Q: What is the target, and where does the antibody sit on it?

A: It is part of an ATP-hydrolyzing DNA topoisomerase from a bilaterian animal. The site spans a short strand, an adjoining loop and nearby helices. The structures and binding effects here all come from prediction, so they are presumably reasonable estimates, but none is measured.

Q: The target sequence is: MDEQRFACSGEIAILSDDTVEITELPIRVWTQNYKESVVEAMLEGSEKQKYTIQDYKEYHTDATVRFVIKMTKEKLREAEMEGLHKVFKLQTAINTTSMVLFDAAGCLRK

The starting antibody Fv is: VH: EVQLVESGGGVVQPGGSLRLSCAASGFNFDVFFMSWIRQAPGKGLEWVSGISSDGSETYYRDSVKGRFTISRDNSRKTLYLQMNSLRAEDTAVYYCARLRSPFNTHLKKYYWGQGTTVTVSS VL: DIVMTQTPLSLPVTPGEPASISCRSNQDLLDSDGYNFLEWYLQKPGQSPRLLIYKASNRDSGVPDRFSGSGAGTDFTLRISRVEAEDVGVYYCMQSLQLPYTFGQGTKVDIK

In silico complex, binder last:
């Protein structure tokens, strides 16, 4: 039974053939946790990490999130074909019993 | 586990040539800057050459420029150093290494191979 | 090229006592993002170099906390708070701010 689950998405955009920008994380995804578990894990270059990044920069404020991420052109092309939200772990599921209402352009989708 | 394994060292006369290889495993070789570092017997460490992840940018210390050529084959996960016009002062252990590139601010894991010995003597 | 100068070149030590190694560059190693790109390595006899410290002050994983790096700009220090017998070898600083990367001359640490 998953009638009580919704997907929430962050925001990611391609800035150039070797650069992506993340400007929004999914709800309940905290910036420091995302950085440590996703962004820095992608720097390590283990063979299980298909989409190794080359570097990142942070431009956060108290109210906003911004990561600028460098990748090889080949890896960015492959990441785009698989789906950037999937590759950068920018989708989460929530259930209706823990739902917090957001504007209709926000995280809730079914 | 990450491994860097050098090969191709040996004894060669001055003016001769050798090609060093470095087989990489345990990491995504094709996204990293790679370097060669050498150490003459009883001497310190000396960075020799580096190459960008796609091979498009190559870098050399002045004393080897024009004589040594760094290259890579990403499909084989292998780094190369072609050494021509060898001199006695090129005698050293040569290490393959993954170090930061000048354009990577956050790389934390550096790796070195065990080295391969090059001896240039008449 | 950036010139790296280590002192001392030879450092006899007594186990249990502190030790310090100095590294000085002829250029500022601070990059535009505020990082000092200075590394410290230990090379034990018969082995390849092992990274101890990166970006002047960050210990590599698995490096004992008796090792610490400090300094900024042109002057850097590696400190061993309590030397152990396993710490013998040659210590090198390296700048990784710009190519060609350059090393200090090495400091041989040995038991008195």
């Amino acid at each position: 039974m998953d009638e009580q689950r919704f997907a929430c998405s962050g925001e990611i955009a391609i800035l150039s053939d070797d650069t992506v920008e993340i400007t929004e994380l999914p709800i309940r995804v905290w910036t420091q946790n995302y950085k440590e578990s996703v962004v820095e894990a992608m720097l390590e270059g283990s063979e299980k990490q298909k989409y190794t990044i080359q570097d990142y920069k942070e431009y956060h404020t108290d109210a906003t999130v911004r990561f600028v991420i460098k990748m090889t052109k080949e890896k960015l092309r492959e990441a785009e074909m698989e789906g950037l939200h999937k590759v950068f772990k920018l989708q989460t599921a929530i259930n209706t019993t823990s739902m917090v209402l957001f504007d209709a352009a926000g995280c809730l989708r079914k | 586990e990450v491994q860097l394994v050098e090969s191709g060292g040996g004894v060669v006369q001055p003016g001769g040539s050798l090609r060093l290889s470095c087989a990489a495993s345990g990491f995504n070789f094709d996204v990293f800057f790679m370097s060669w570092i050498r150490q003459a017997p009883g001497k310190g460490l000396e960075w020799v050459s580096g190459i960008s992840s796609d091979g498009s940018e190559t870098y050399y210390r002045d004393s080897v420029k024009g004589r040594f050529t760094i290259s890579r084959d990403n499909s084989r996960k292998t780094l190369y150093l072609q050494m021509n016009s060898l001199r006695a002062e090129d005698t050293a252990v040569y290490y393959c290494a993954r170090l930061r590139s000048p354009f990577n601010t956050h790389l934390k894991k550096y790796y070195w191979g065990q080295g391969t010995t090059v001896t240039v003597s008449s | 090229d950036i010139v790296m100068t280590q002192t001392p070149l030879s450092l006899p030590v007594t186990p249990g006592e502190p030790a310090s190694i100095s590294c000085r560059s002829n250029q500022d190693l601070l990059d535009s993002d505020g990082y000092n790109f200075l590394e410290w390595y230990l090379q034990k006899p018969g082995q390849s170099p092992r990274l101890l410290i990166y970006k002047a002050s960050n210990r590599d994983s698995g490096v004992p906390d008796r090792f610490s790096g400090s300094g900024a700009g042109t002057d850097f220090t590696l400190r061993i708070s309590r030397v152990e017998a396993e710490d013998v070898g040659v210590y090198y600083c390296m700048q990784s701010l710009q190519l060609p990367y350059t090393f200090g001359q090495g400091t041989k640490v040995d038991i008195k």

How are residues named?

A: Numbering runs sequentially along each chain. Antibody residues are marked heavy or light, and unmarked residues are the target's. Heavy CDR-H1 lies along the G45 to T52 loop, while heavy CDR-H3 meets the Q54 to K57 strand. Each mutant is compared with the baseline, the best design so far.

Q: Heavy F32 in CDR-H1 rests against G45 and T52, and heavy S53 in CDR-H2 hydrogen-bonds to Q54. What does heavy F32→M + heavy S53→A do to binding?

A: It is predicted to weaken binding greatly, and no reliable pose emerges. Losing the flat ring, the hydroxyl or both may be responsible.

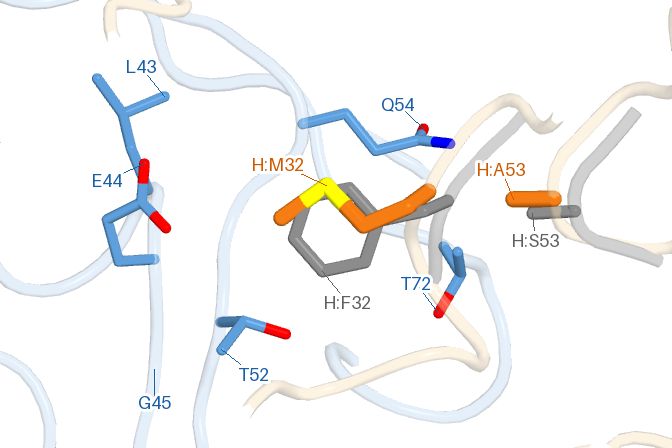
Heavy F32→M + heavy S53→A near G45, T52 and Q54, with old side chains gray, new ones orange and target residues blue. Each close-up shows one of several predicted models, with close polar atoms joined by dashes; the text follows the consensus of the predictions, so the two can differ.

Q: Heavy F27 grazes G45, S46 and E47. Heavy V31 sits against T52, T72 and K75, its backbone bonded to Q54, and heavy R98 in CDR-H3 brushes E44. Is heavy F27→Y + heavy V31→A + heavy R98→N a gain-of-affinity mutant?

A: No, predicted affinity falls sharply, with no dependable pose. Alanine could leave a gap where valine sat, though the three changes cannot be separated.

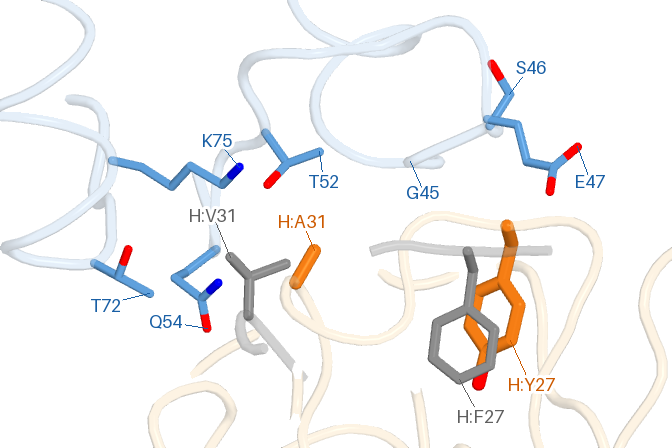
Heavy V31→A + heavy F27→Y beside the G45 to E47 stretch, T52, T72 and K75.

Q: The backbone of heavy G26 hydrogen-bonds to E47, and heavy F32 covers G45 and T52. Is it true that heavy G26→N + heavy F32→H would leave binding unaffected?

A: No, binding is expected to drop, and the antibody's placement becomes uncertain. Histidine's smaller, more polar ring may cover this patch less well.

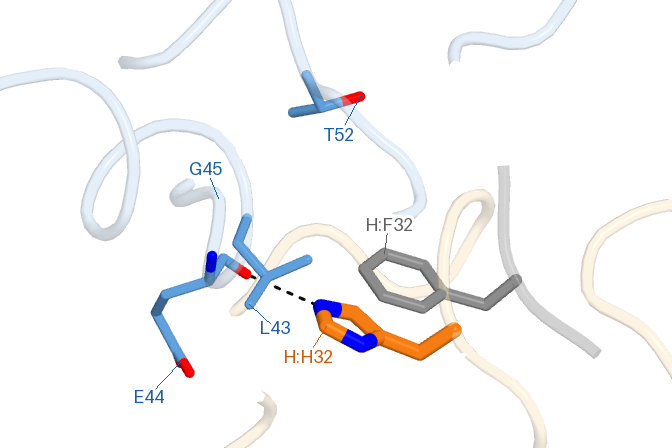
Heavy F32→H near L43, E44, G45 and T52.

Q: Heavy H106 in CDR-H3 lies against Y56 and hydrogen-bonds to its backbone, while its own backbone bonds to D55. With heavy F32 still on G45 and T52, does heavy F32→L + heavy H106→R make the association less stable?

A: Yes, much less stable in the prediction, which finds no convincing pose. Both changes remove a ring, so shape may matter at either spot.

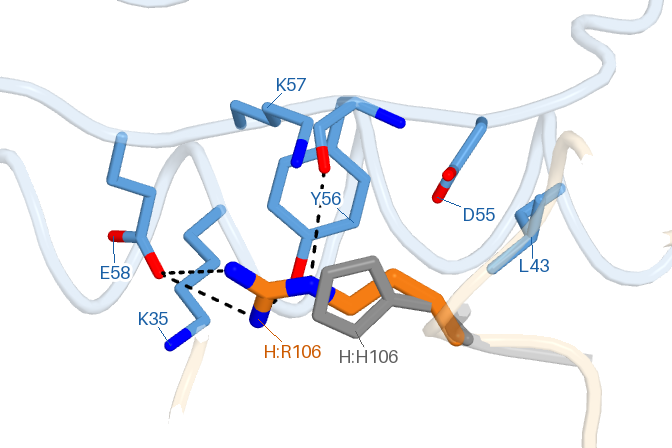
Heavy H106→R near L43, D55, Y56 and K57.

Q: Heavy L107 in CDR-H3 just reaches L43, and light D31 in CDR-L1 has no consistent target contact. Is heavy L107→E + light D31→N better, worse or a tie?

A: Better, as predicted, and it becomes the baseline. Heavy E107 skims Q54, and light N31 stays clear. Heavy N104 gains contact with D55 and a hydrogen bond to K70, while heavy T105 loses its side-chain bond to D55. The effect looks indirect, and neither change can take sole credit.

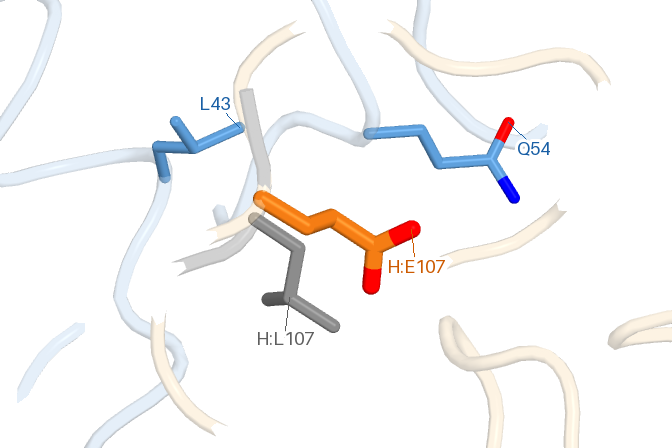
Heavy L107→E with L43 and Q54.

Q: Heavy H106 holds D55 and Y56, and heavy K108 forms a salt bridge with E40. Is heavy H106→N + heavy K108→A likely to strengthen binding?

A: No, it probably weakens it greatly, and the modelled pose is unreliable. Losing both a ring and a charge pair may loosen CDR-H3.

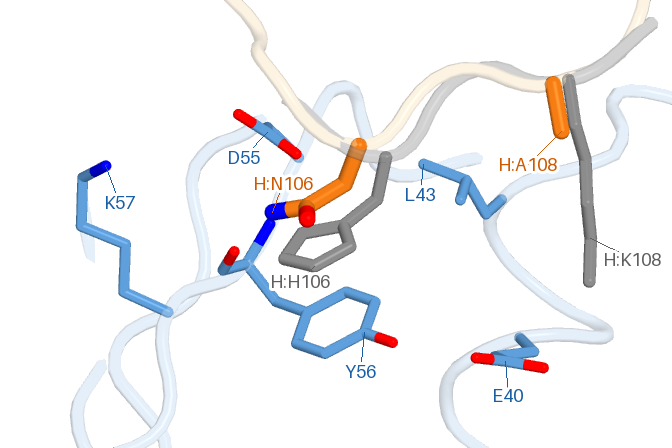
Heavy H106→N + heavy K108→A laid onto the baseline pose, near E40, L43, D55 and Y56.

Q: Heavy T105 bonds to D55 through its backbone, next to heavy H106 on Y56. What does heavy T105→H + heavy H106→W do?

A: Predicted binding becomes far weaker, without a trustworthy pose. Larger side chains may crowd a segment whose backbone must approach the strand closely.

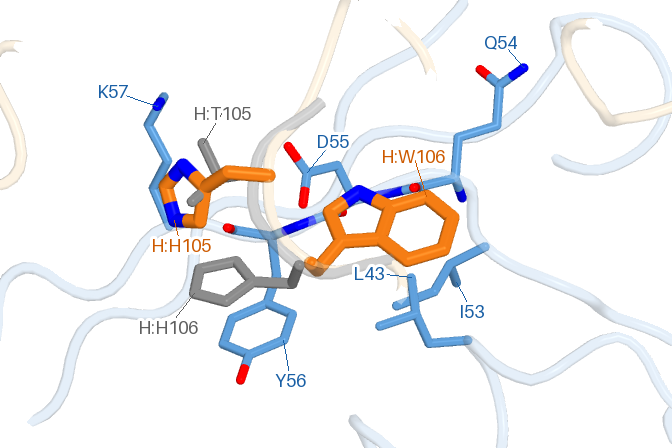
Heavy T105→H + heavy H106→W laid onto the baseline pose, along I53 to K57.

Q: Heavy S53 bonds to Q54, heavy N104 touches D55 and bonds to K70, and heavy K109 grazes E44. Does heavy S53→Q + heavy N104→R + heavy K109→R gain affinity?

A: No, predicted affinity is about the same, so the baseline stays. Heavy Q53 only brushes Q54. Heavy R104 lies against L43 and D55 and bonds to the Q54 backbone, while heavy R109 and heavy R98 form salt bridges with E44. The pose shifts, and CDR-H1 loses hydrogen bonds to G45, S46 and E47. Gains and losses seem to cancel.

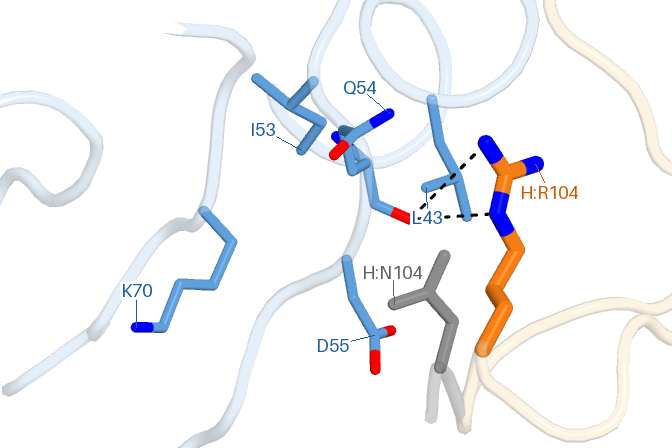
Heavy N104→R among L43, Q54, D55 and K70.

Q: Heavy N28 in CDR-H1 hydrogen-bonds to T52 and the backbones of G45, S46 and Q49, and heavy K108 pairs with E40. Would heavy N28→D + heavy K108→L leave binding unaffected?

A: No, computed binding drops steeply, and no pose is credible. Together the changes make the antibody more negative against a site rich in acids, which may hurt, but their separate effects are unknown.

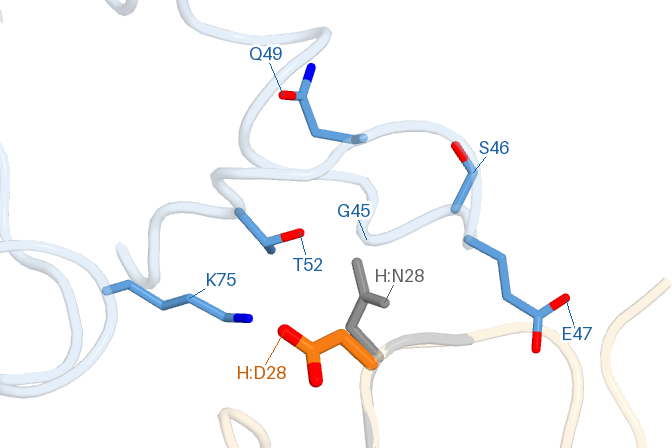
Heavy N28→D laid onto the baseline pose, near G45, S46, Q49, T52 and K75.

Q: Heavy T105 and heavy H106 run along D55 and Y56. Does heavy T105→S + heavy H106→Y destabilize the association?

A: Yes, severely, according to a prediction that settles on no clear pose. Serine is a modest change, so tyrosine's extra length is the likelier suspect. An aromatic ring alone may not suffice.

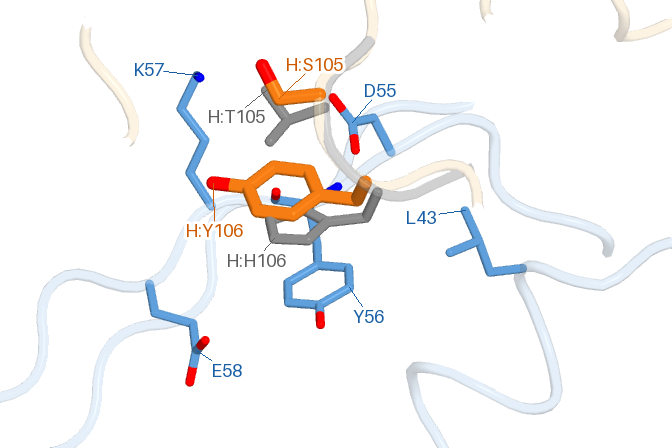
Heavy T105→S + heavy H106→Y laid onto the baseline pose, near L43, D55, Y56 and K57.

Q: Heavy N28 bonds to the G45 to T52 loop, and heavy S53 to Q54. How would you tag heavy N28→L + heavy S53→L: better, worse or tie?

A: Far worse, by prediction. Heavy L28 merely leans on G45, and heavy L53 skims Q54 and T72. Heavy V31 also loses contact with T72 and K75. Leucine side chains cannot hydrogen-bond, which probably costs more than a regained bond from heavy T105 to D55 returns.

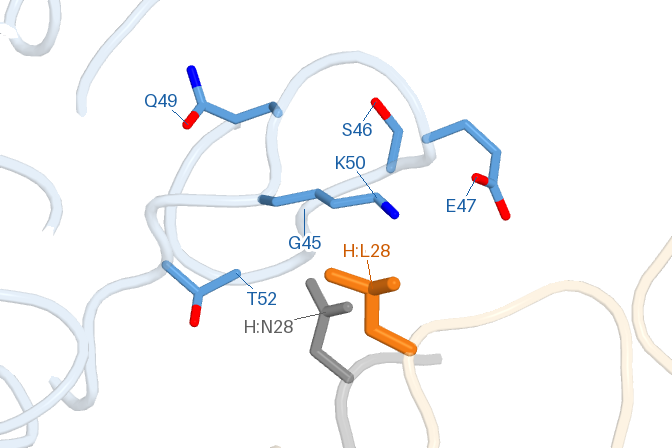
Heavy N28→L beside G45, S46, Q49 and T52.

Q: Heavy G26 bonds to E47 through its backbone, and heavy N28 still holds the loop. Is heavy G26→L + heavy N28→D likely to strengthen binding?

A: Yes, predicted binding improves, and this is the new baseline. Heavy D28 keeps the bonds to G45 and T52, nestles against T52 and adds a salt bridge with K75. Heavy L26 only grazes S46 and E47, and framework residue heavy K77 loses its salt bridge with E47. The new charge pair may outweigh the lost bonds. Since the same aspartate fared badly alongside heavy K108→L, the accompanying change appears to matter.

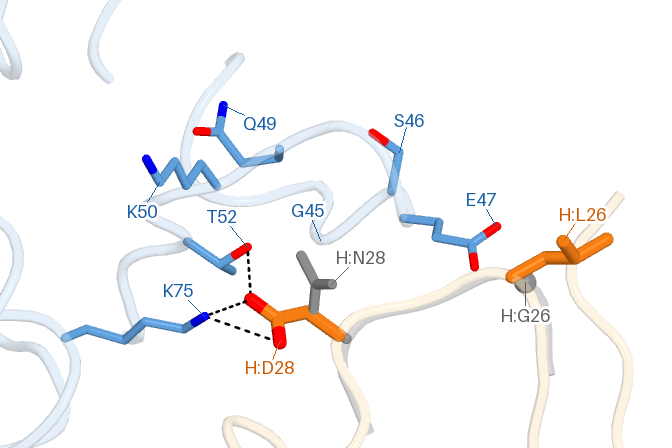
Heavy G26→L + heavy N28→D near G45, S46, E47, T52 and K75.

Q: Heavy F103 brushes D55 and K70. Heavy N104 touches D55 and bonds to K70 and the Q54 backbone. What does heavy F103→W + heavy N104→S do?

A: Nothing notable; predicted binding holds steady, and the baseline stays. Heavy W103 skims D55. Heavy S104 keeps the Q54 bond and swaps K70 for D55 as a hydrogen-bond partner, apparently an even trade.

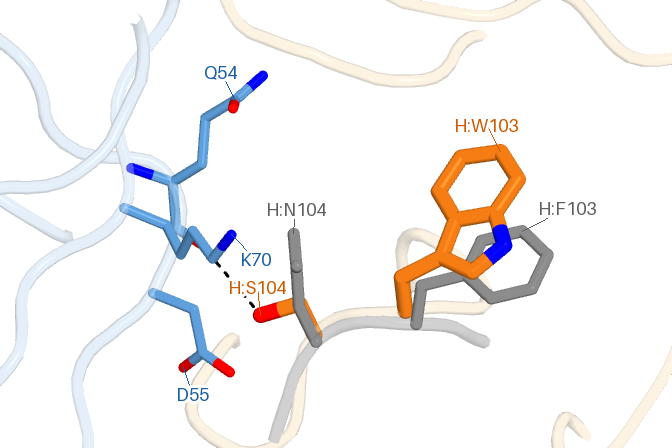
Heavy F103→W + heavy N104→S with Q54, D55 and K70.

Q: Heavy E107 grazes Q54, with heavy F103 and heavy N104 still by D55 and K70. Does heavy F103→W + heavy N104→S + heavy E107→L gain affinity?

A: Yes, predicted affinity improves, and all three changes enter the baseline. Heavy W103 skims D55, heavy S104 rests on it, and heavy L107 makes no lasting contact. However, heavy H106 now meets L43, and heavy K108 lies against L43 and E44.

Only the restored leucine distinguishes this from the previous mutant, so it seems to help here, perhaps by reseating its neighbors. The earlier gain with glutamate may have come from light D31→N, or depended on the surrounding loop.

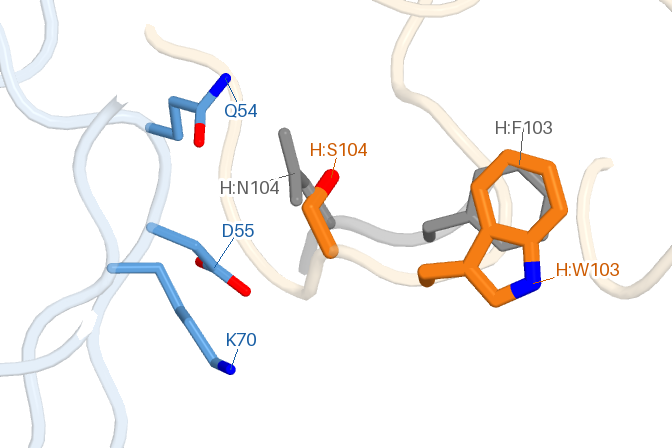
Heavy F103→W + heavy N104→S near Q54, D55 and K70.

Q: Heavy D28 engages T52 and K75, while heavy H106 touches L43 and Y56 and bonds along the strand. Would heavy D28→Y + heavy H106→N leave binding unaffected?

A: No, it is predicted to fall a long way. Heavy Y28 bonds to G45 through its backbone and lies against S46, E47 and K50, giving up T52 and K75. Heavy N106 keeps its hold on the strand and adds a bond to D55, but loses L43. The new contacts apparently cannot replace the salt bridge and nonpolar packing.

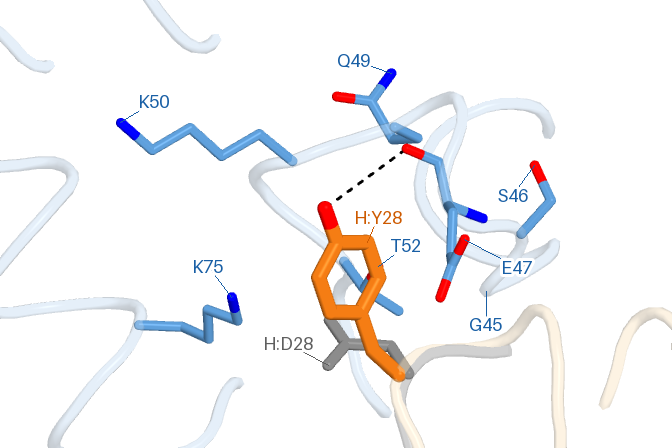
Heavy D28→Y among S46, E47, K50, T52 and K75.

Q: Heavy R98 now forms a salt bridge with E44, which heavy K109 brushes. Does heavy R98→Y + heavy K109→R make the association less stable?

A: Yes, far less in the model, with no secure pose. Heavy R109 was tolerated in an earlier combination, so suspicion falls on losing heavy R98.

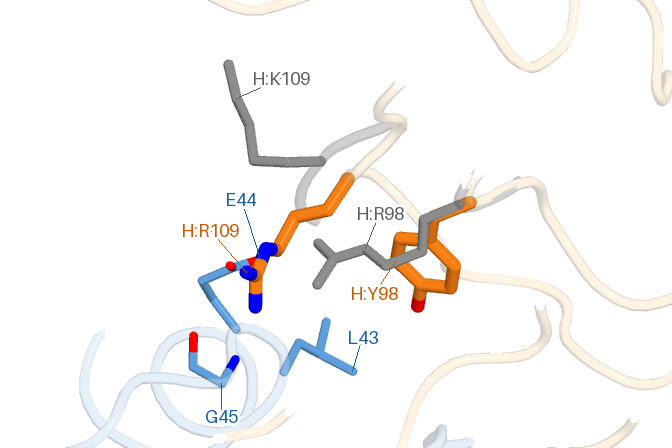
Heavy R98→Y + heavy K109→R laid onto the baseline pose, near L43, E44 and G45.

Q: Heavy F32 rests on T52, heavy R98 pairs with E44, and light D33 pairs with K57. Is heavy F32→Y + heavy R98→D + light D33→E better, worse or a tie?

A: Far worse in the prediction, and the pose is unresolved. An acid facing E44 would turn attraction into repulsion, although the other changes may contribute.

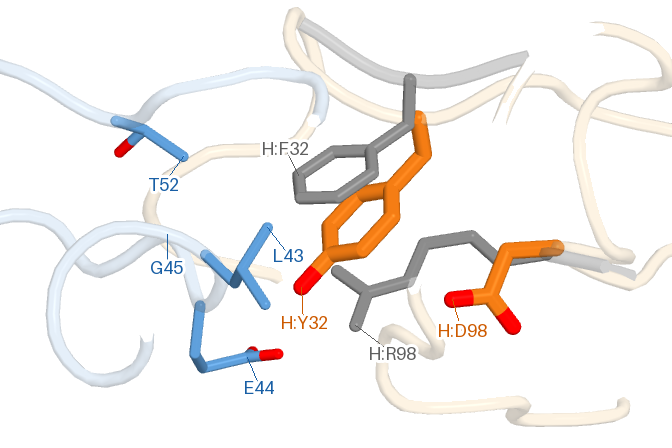
Heavy F32→Y + heavy R98→D laid onto the baseline pose, near E44, G45 and T52.

Q: Which design is best overall?

A: The one carrying heavy G26→L + heavy N28→D + heavy F103→W + heavy N104→S + light D31→N, with heavy L107 restored. It is predicted to bind far better than the start, with a confidently modelled interface.

Its sequence is: VH: EVQLVESGGGVVQPGGSLRLSCAASLFDFDVFFMSWIRQAPGKGLEWVSGISSDGSETYYRDSVKGRFTISRDNSRKTLYLQMNSLRAEDTAVYYCARLRSPWSTHLKKYYWGQGTTVTVSS VL: DIVMTQTPLSLPVTPGEPASISCRSNQDLLNSDGYNFLEWYLQKPGQSPRLLIYKASNRDSGVPDRFSGSGAGTDFTLRISRVEAEDVGVYYCMQSLQLPYTFGQGTKVDIK

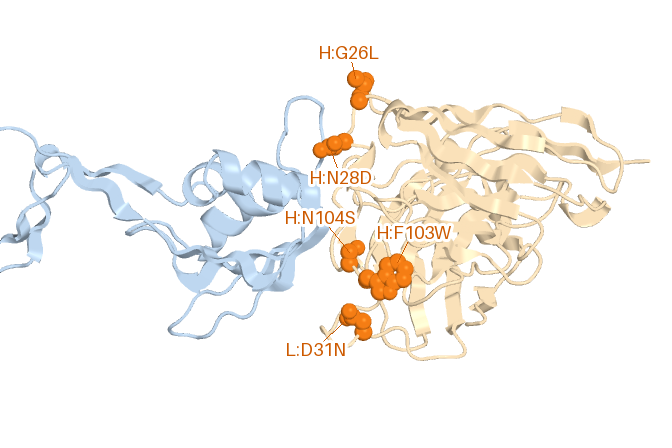
The final complex, with the target pale blue, the antibody pale orange and side chains that differ from the start as orange spheres.

Q: What does this target want from a binder?

A: The predictions favor two main grips. In CDR-H1, heavy D28 supplies a short acid for T52 and K75, while heavy V31 and heavy F32 give nonpolar cover around T52. In CDR-H3, the backbones of heavy T105 and heavy H106 bond to D55, and the compact histidine ring meets L43 and Y56, with heavy K108 against L43 and E44.

Around these, they favor heavy S53 bonding to Q54 and complementary charges: heavy R98 with E44, heavy K77 with E47 and light D33 with K57. Heavy positions 103 and 104 look more tolerant.

They disfavor leucine or tyrosine at heavy 28 and replacing heavy F32, heavy R98, heavy H106 or heavy K108. Every mutant doing so fares worse, though always with other changes present, so each warning is an inference.